# Reshaping a minibinder for an SCP2 domain

The target is the SCP2 domain-containing protein from the yeast-like fungus *Geotrichum candidum*; the sequence shown may be one domain of it. SCP2 domains are best known for carrying lipids. The binder is a 90-residue minibinder built from helices.

Target sequence: MPLATEGLPSTASFDNVHLVLQSAENRAQVIKDTAAIATFVITNKDKSITASYTVDFKNEGTVKLGEYEGKEEDVDITLYLSDESFNDLATDKTSAKWLIFTGKLKTKGSILKGRTVEAALKWARGKHEELIKNGGGVDAGAAATAVPATV

Starting binder, the first parent sequence: MSERERRARRAFRRAVRRISRELARRVLRRLGLPPPPELEERVERLIERFLIELFDDDEEEFVRRVRGRRLDDGLYNIFENIVEYVRERL

Co-folded model of the target and the binder:
Amino acid sequence: MPLATEGLPSTASFDNVHLVLQSAENRAQVIKDTAAIATFVITNKDKSITASYTVDFKNEGTVKLGEYEGKEEDVDITLYLSDESFNDLATDKTSAKWLIFTGKLKTKGSILKGRTVEAALKWARGKHEELIKNGGGVDAGAAATAVPATV
Amino acid sequence: MSERERRARRAFRRAVRRISRELARRVLRRLGLPPPPELEERVERLIERFLIELFDDDEEEFVRRVRGRRLDDGLYNIFENIVEYVRERL
């Protein structure tokens, strides 16, 4: 089942991350390098649609729709931004620090952990591009059905 | 580190100190707290930490964006993030 939310096109990026994380090697790498749990709260322009996505890059190496299923205090950072801003972030048109500077990204929690999560998402975009070029996710069919990333 | 890099670092640290000093009392006011000098100084240090942690890999661009700007106008956009950072750490 796809993670993307209808009306929030940028959230297709989470399906690409999810595909990358079907590899146990990739899960181990992202946990080692990130060691953080983050929740993204993404809204459309008129605020009629909101969806949350949680990446657990500390224990599981997963991305899931919704809030963190464990203790809320274990979430290292929550990031609030529009679909458009998340698209800009996911496609490397900007960085989290400049979204914060312009007020397009609000955060609650650890800025340092947020930087490691941003790096992990950039790493996952690169891995996804490798999967597409090599014909290879889980199988060639899985790669063929991957949602095109804005990355 | 090159002389250009040292000069950029000094400019960055000056800008961070200026902004932090100017914002400390405003952050306290937003948090509903009195401004004794000790608390104001602690808030100033937290704002410095926030800005350094966030922008230390892009110091020249930070300086360029804040140069010559009124802090009220430019920092309204970042101000709420600063308030939240400080609230969590006081």
């Amino acid at each position: 089942m796809p993670l993307a939310t209808e009306g929030l096109p940028s959230t297709a990026s989470f399906d690409n991350v999810h595909l990358v994380l079907q590899s146990a090697e990739n899960r181990a790498q992202v946990i080692k390098d990130t060691a953080a749990i983050a929740t993204f709260v993404i809204t459309n322009k008129d605020k009629s649609i909101t969806a949350s996505y949680t990446v657990d890059f500390k224990n599981e190496g997963t991305v899931k729709l919704g809030e963190y299923e464990g203790k809320e205090e274990d979430v290292d950072i929550t990031l609030y931004l529009s679909d458009e801003s998340f698209n800009d972030l996911a496609t490397d048109k900007t960085s989290a620090k400049w979204l914060i500077f312009t007020g397009k990204l609000k955060t609650k929690g650890s800025i340092l952990k947020g930087r490691t999560v941003e790096a992990a998402l950039k790493w996952a975009r690169g891995k996804h591009e490798e999967l597409i070029k090599n014909g290879g996710g889980v199988d060639a069919g899985a790669a063929a059905t991957a949602v095109p990333a804005t990355v | 580190m090159s002389e250009r890099e040292r000069r950029a670092r000094r400019a960055f640290r000056r800008a961070v100190r200026r902004i932090s000093r100017e914002l400390a009392r405003r952050v306290l006011r937003r948090l509903g707290l009195p401004p004794p000098p000790e608390l104001e100084e602690r808030v100033e240090r937290l704002i410095e930490r926030f800005l350094i942690e966030l922008f230390d890999d892009d110091e020249e661009e930070f300086v360029r964006r804040v140069r010559g700007r009124r802090l009220d106008d430019g920092l309204y956009n970042i101000f709420e993030n600063i308030v939240e950072y400080v609230r969590e750490r006081l």

All structures here are modelled, and each verdict on binding comes from a predicted interface score, not a measurement.

## The site

The target site mixes greasy and positively charged surface. One target helix offers Lys97, Trp98, Ile100, Phe101 and Thr102; another offers Ile111, Leu112 and Arg115. Strand residues Lys106 and Thr107 and a loop around Gly109 complete it. The binder meets this surface with helix 2, the acidic loop after it, and helices 3 and 4. Each candidate below changes the parent sequence, which is replaced only when a candidate ranks higher.

## Phe50Tyr and Leu54Arg

Both changes sit on binder helix 2. In the parent sequence, Phe50 rests against target Ile111, while Leu54 covers target Lys97 and Ile100.

This candidate is far less likely to bind, by the model, so the parent sequence stays. Tyr50 loses its lasting contact with the target. Arg54 gains a hydrogen bond from its backbone to target Lys97, but its side chain lies near target Arg115, where two positive charges probably repel.

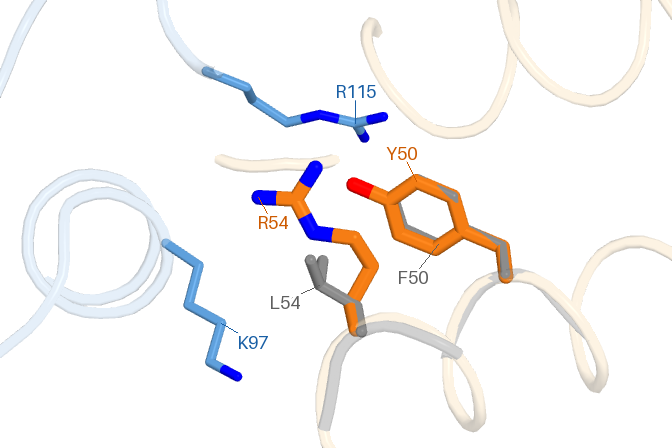
Binder changes Leu54Arg and Phe50Tyr near target Lys97 and Arg115, with the old side chains in gray, the new ones in orange and the target's residues in blue. Here and below, any dashes link polar atoms that lie close in one sampled model; the text goes by what most predictions agree on, which may be fewer bonds.

## Asp58Met and Ile78Met

Binder Asp58, in the loop, forms a salt bridge with target Lys97 and a hydrogen bond with target Trp98. On helix 4, binder Ile78 nestles against target Ile100 and Phe101.

Computed binding goes down sharply, and the parent sequence is kept. Met58 only grazes Lys97, and Met78 keeps Ile100 but loses Phe101. A likely factor is that uncharged methionine cannot replace the aspartate's salt bridge, though the two changes are not separated.

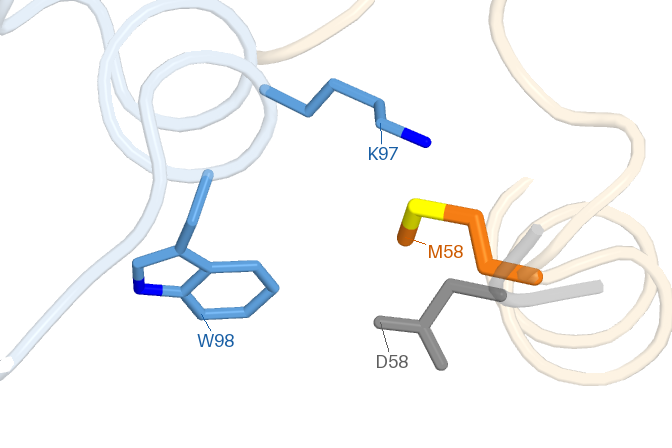
Binder change Asp58Met beside target Lys97 and Trp98.

## Asn77Ser and Asn81Glu

Both residues are on binder helix 4. Asn77 touches target Thr102; Asn81 lies against target Ile100 and uses its side chain to hydrogen bond with the backbone of Leu105 and Thr107.

The pair is expected to hurt, and the parent sequence is unchanged. The binder shifts in the model. Ser77 has only loose contacts, yet Glu81 is well occupied, with hydrogen bonds to target Thr107 and the backbone of Ile111. The contacts alone do not explain the drop.

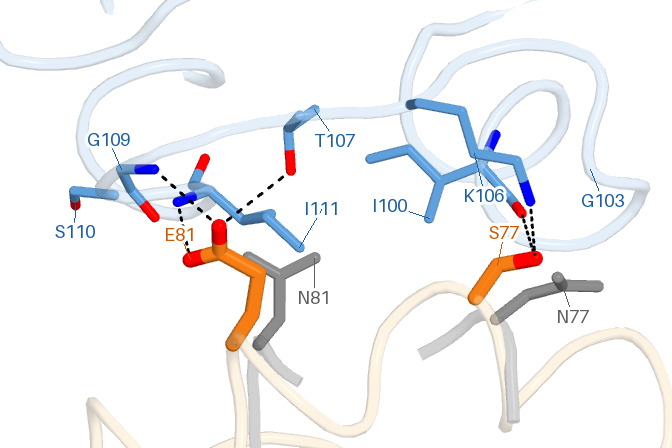
Binder changes Asn81Glu and Asn77Ser among target residues including Ile100, Lys106, Thr107 and Ile111, with the old binder laid onto the new pose.

## Arg65Met and Asn81Asp

Binder Arg65, on helix 3, lies across target Trp98 and Phe101. Asn81 again starts with its contact to Ile100 and its two hydrogen bonds to the target backbone.

This candidate ranks far lower than the parent sequence, which carries on. Met65 holds both aromatic neighbors. Asp81 loses the hydrogen bonds and sits against target Ile111, perhaps a poor place for a charged side chain. The binder also shifts, so the blame cannot be assigned firmly.

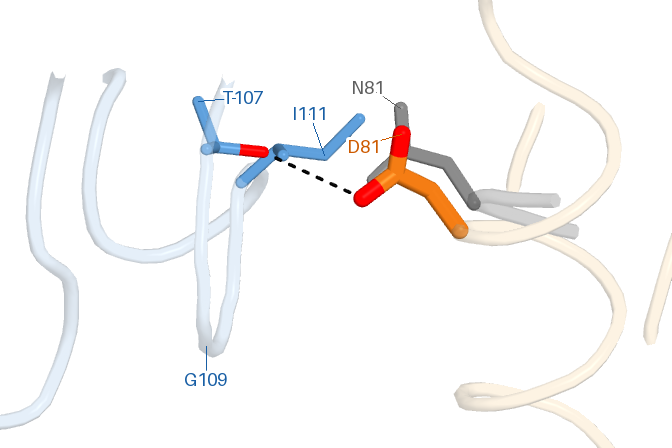
Binder change Asn81Asp near target Thr107, Gly109 and Ile111, with the old binder laid onto the new pose.

## Arg65Met and Glu88Leu

Arg65Met returns with a different partner. Binder Glu88, on helix 4, touches target Lys108 and hydrogen bonds through its side chain to the backbone of Gly109.

The combination is expected to reduce affinity, and the parent sequence remains. Met65 again keeps Trp98 and Phe101, while Leu88 has no lasting contact. Leucine cannot make the glutamate's hydrogen bond, which may contribute, but neither change has been tested alone.

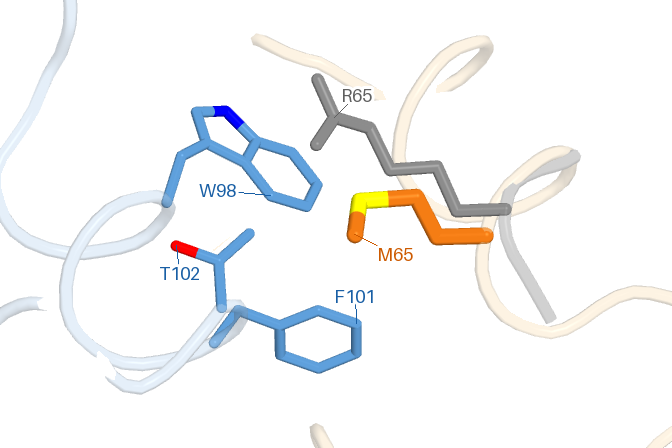
Binder change Arg65Met against target Trp98, Phe101 and Thr102.

## Asp57Tyr and Asp58Glu

These neighbors form the binder's acidic loop. Asp57 makes salt bridges with target Lys97 and Arg115; Asp58 pairs with Lys97 and hydrogen bonds with Trp98.

By the model, binding becomes much less likely, and the parent sequence stands. Glu58 preserves every listed contact of Asp58, whereas Tyr57 has none that lasts. The lost negative charge at position 57 is therefore the more plausible problem, although the pair was tried only together.

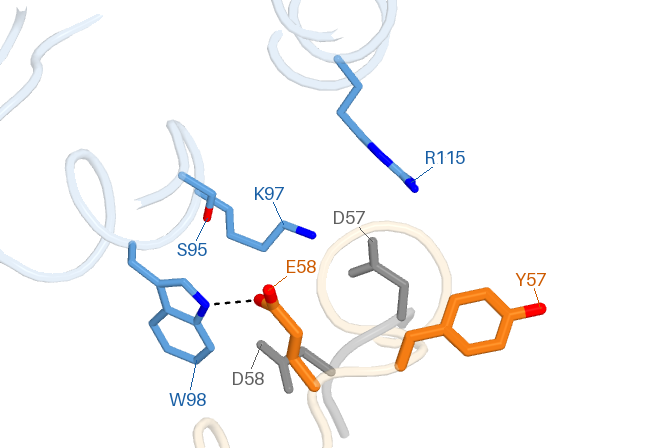
Binder changes Asp58Glu and Asp57Tyr near target Ser95, Lys97, Trp98 and Arg115.

## Asp58Gln and Asn81Ser

Here the loop's Asp58, with its salt bridge to target Lys97, changes together with Asn81, with its hydrogen bonds to the backbone of Leu105 and Thr107.

Computed binding falls a long way, so nothing is carried forward. Gln58 still touches Lys97 and Trp98 and keeps the hydrogen bond to Trp98, but the salt bridge is gone because glutamine is neutral. Ser81 also gives up its hydrogen bonds, retaining only a contact with target Ile111. Either loss could matter.

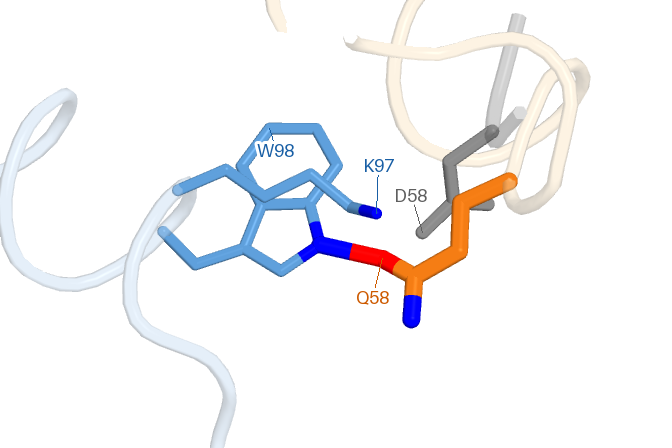
Binder change Asp58Gln beside target Lys97 and Trp98.

## Glu53Lys, Phe55Tyr, Asn77Ser and Arg89Glu

On binder helix 2, Glu53 touches target Leu112 and its backbone hydrogen bonds to Arg115, while Phe55 spans target Lys97, Trp98 and Phe101. On helix 4, Asn77 meets Thr102 and Arg89 hydrogen bonds to the backbone of Gly109.

Predicted binding is essentially level, and the parent sequence is retained. Tyr55 keeps all three neighbors and adds a side-chain hydrogen bond to the backbone of Lys97, as might suit another aromatic residue. Ser77 keeps Thr102. Lys53 loses Leu112 but not its backbone hydrogen bond, and Glu89 loses its contact. Gains and losses may cancel.

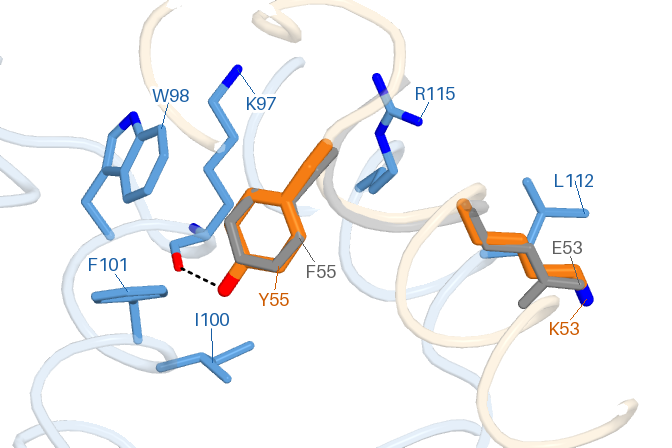
Binder changes Phe55Tyr and Glu53Lys among target Lys97, Trp98, Ile100, Phe101, Leu112 and Arg115.

## Leu54Gln and Glu88Arg

Leu54 covers target Lys97 and Ile100 from binder helix 2. Glu88 reaches target Lys108 and the backbone of Gly109 from helix 4.

This candidate ranks lower, leaving the parent sequence in place. Gln54 has only glancing contacts with Lys97, Ile111 and Arg115, and Arg88 has no lasting one. Polar glutamine is probably a weaker match than leucine for greasy Ile100, but the change at 88 may share the cost.

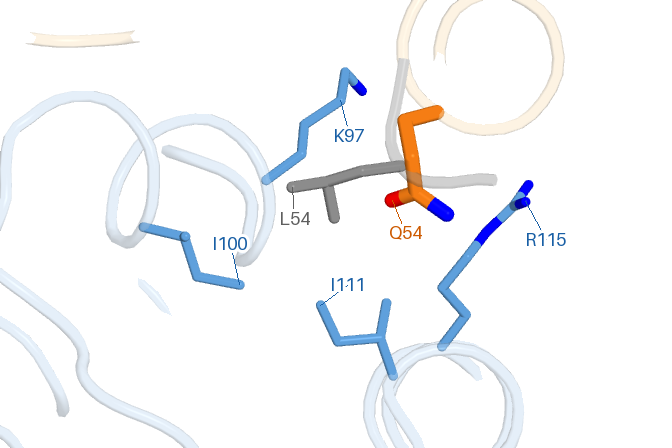
Binder change Leu54Gln near target Lys97, Ile100, Ile111 and Arg115.

## Asn77Tyr and Ile78Glu

Next to each other on binder helix 4, Asn77 touches target Thr102 and Ile78 fits against target Ile100 and Phe101.

The changes are expected to hurt, and the parent sequence holds. Tyr77 touches Thr102 and Lys104, and Glu78 forms a salt bridge with target Lys106. That new bridge does not make up the difference, perhaps because charged Glu78 has left the greasy pair Ile100 and Phe101.

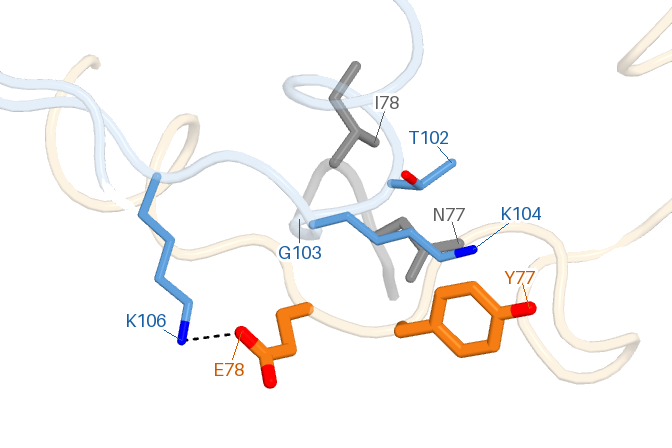
Binder changes Ile78Glu and Asn77Tyr near target Thr102, Gly103, Lys104 and Lys106, with the old binder laid onto the new pose.

## Glu53Arg and Leu54Ile

Two neighbors on binder helix 2 change. Glu53 touches target Leu112 and hydrogen bonds through its backbone to Arg115; Leu54 covers Lys97 and Ile100.

Computed binding goes up, and this candidate becomes the parent sequence. Arg53 keeps both of its predecessor's contacts. Ile54 keeps Lys97 but not Ile100, while staying greasy. Elsewhere, binder Asn77 now hydrogen bonds to the backbone of target Phe101. The contacts do not show which change helps.

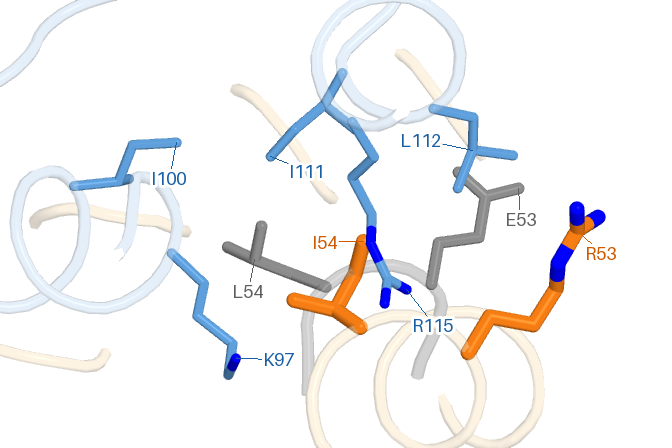
Binder changes Leu54Ile and Glu53Arg among target Lys97, Ile100, Ile111, Leu112 and Arg115.

## Ile52Arg, Leu71Gly, Asn81Val and Glu88Gln

In the new parent sequence, binder Ile52, Leu71 and Glu88 have no lasting target contact. Asn81 hydrogen bonds with target Thr107 and lies against Ile111.

The set is expected to enhance affinity, and all four changes are carried forward. Val81 drops the hydrogen bond but keeps Ile111, a reasonable greasy match. Arg52 remains without contact, while Gly71 and Gln88 merely skim the target. Credit belongs to the group, since no change is isolated.

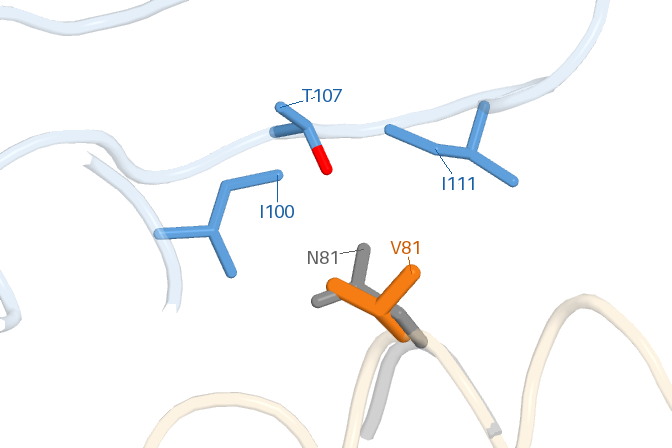
Binder change Asn81Val near target Ile100, Thr107 and Ile111.

## Asp73Glu and Ile78Leu

Both changes lie on binder helix 4. Asp73 only brushes target Phe101, and Ile78 rests on Ile100 and Phe101.

This candidate ranks higher and becomes the parent sequence. Glu73 brushes Phe101 as before, and Leu78 keeps Phe101 while losing Ile100. Leucine preserves the greasy character, but the contact list does not explain the gain.

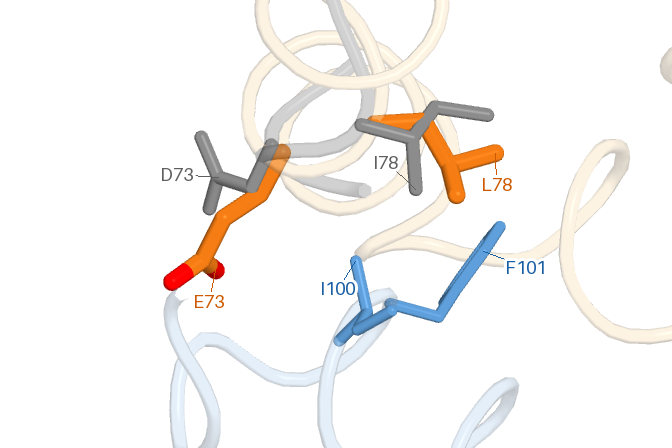
Binder changes Ile78Leu and Asp73Glu beside target Ile100 and Phe101.

## Arg69Pro and Tyr85Phe

Binder Arg69, in a loop, has no lasting contact with the target. Tyr85, on helix 4, lies against target Leu112.

The model sees no real difference, and the parent sequence is kept. Pro69 is equally remote, and Phe85 still meets Leu112. Both aromatic rings seem to serve there.

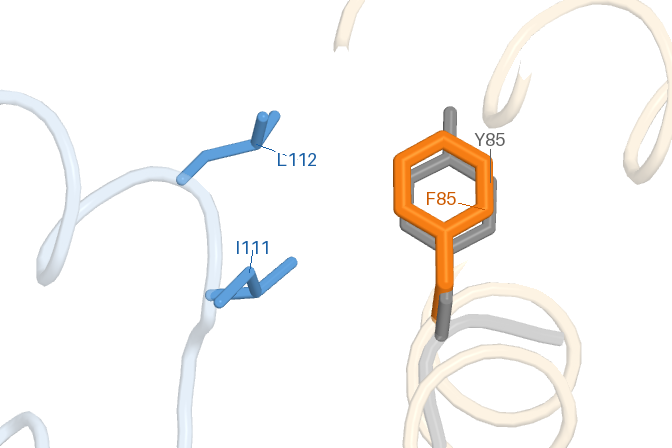
Binder change Tyr85Phe near target Ile111 and Leu112.

## Glu22Ala and Tyr85Phe

Tyr85Phe now comes with a change on binder helix 1, where Glu22 has no lasting target contact.

Again the prediction is flat, and the parent sequence stays. Ala22 remains out of contact and Phe85 holds Leu112, consistent with the tyrosine's hydroxyl adding little.

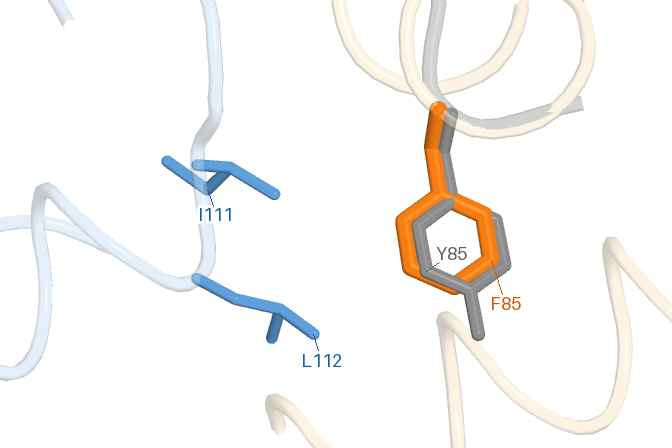
Binder change Tyr85Phe, here paired with Glu22Ala, near target Ile111 and Leu112.

## Ile54Glu and Glu61Ile

Binder Ile54 now lies against target Lys97 and Arg115. Glu61, on helix 3, touches target Trp98.

The pair is expected to reduce affinity, so the parent sequence survives. Glu54 gains a salt bridge with Arg115 and a backbone hydrogen bond to Lys97, and Ile61 keeps Trp98. Elsewhere, binder Arg53 loses Leu112 and Asn77 loses Gly103. Perhaps the new charge does not repay the lost greasy surface.

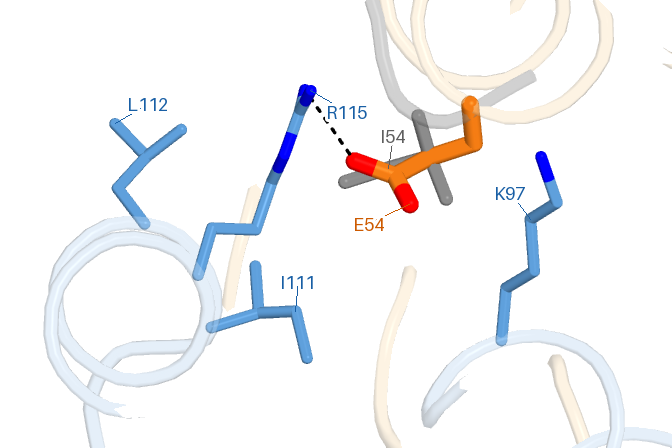
Binder change Ile54Glu among target Lys97, Ile111, Leu112 and Arg115.

## Phe55Gly and Glu84Asn

Binder Phe55 lies against target Lys97 and Trp98, and Glu84 on helix 4 just skims Gly109.

Computed binding drops steeply, and the parent sequence is retained. The model cannot place either new residue reliably. Glycine has no side chain to fill the place of a large aromatic ring, which probably accounts for much of the loss, though Glu84Asn is not ruled out.

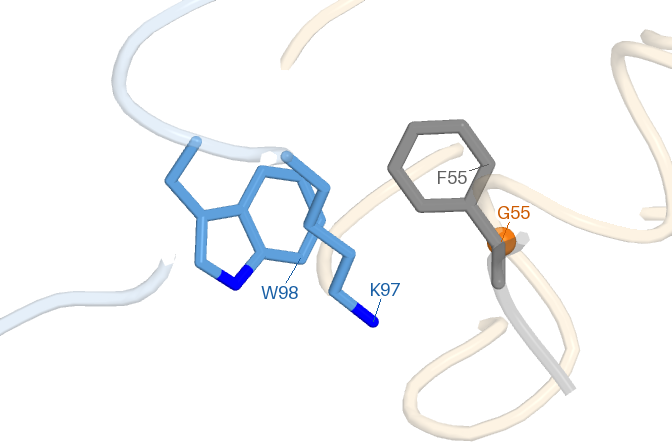
Binder change Phe55Gly beside target Lys97 and Trp98.

## The best design

The best design is the parent sequence left by Asp73Glu and Ile78Leu. It also carries Glu53Arg, Leu54Ile, Ile52Arg, Leu71Gly, Asn81Val and Glu88Gln, and it ranks far higher than the starting binder.

Final sequence: MSERERRARRAFRRAVRRISRELARRVLRRLGLPPPPELEERVERLIERFLRRIFDDDEEEFVRRVRGRRGDEGLYNLFEVIVEYVRQRL

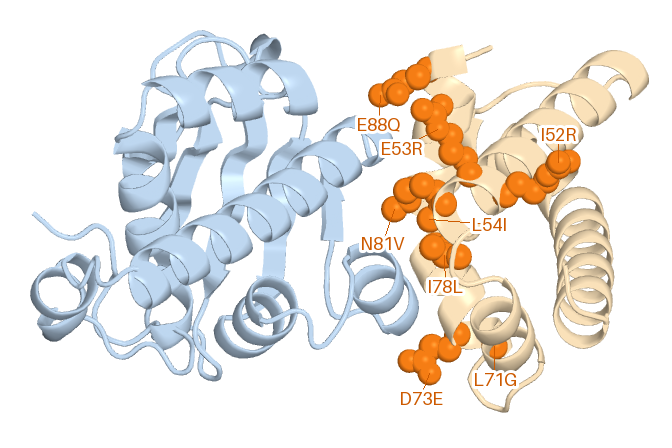
The whole final complex, with the target in pale blue, the binder in pale orange and the side chains that differ from the start as orange spheres.

## What this target wants from a binder

The predictions favor a greasy and aromatic face on the binder, flanked by acids. Position 55 wants an aromatic ring against target Lys97 and Trp98: tyrosine is tolerated in a mixed set, while glycine accompanies a large loss. Position 54 favors leucine or, better, isoleucine; arginine, glutamine and glutamate all appear in weaker candidates.

At positions 57 and 58, keep aspartate facing target Lys97. Candidates that lose either acid fall far, although partner changes blur the size of each effect. Even glutamate at 58 is unproven, having been tried only beside Asp57Tyr.

On helix 4, position 78 favors leucine or isoleucine near target Phe101, over methionine or glutamate. Position 81 appears to favor valine against Ile111, over aspartate, glutamate or serine. Position 85 accepts tyrosine or phenylalanine against Leu112.

Avoid trading greasy contacts for a new salt bridge, as at 54 and 78, and be wary of adding positive charge near Lys97 and Arg115. That caution has limits: Arg53 sits close to Arg115 in the best design. Because most changes arrive in company, these are leanings to test one at a time, not settled rules.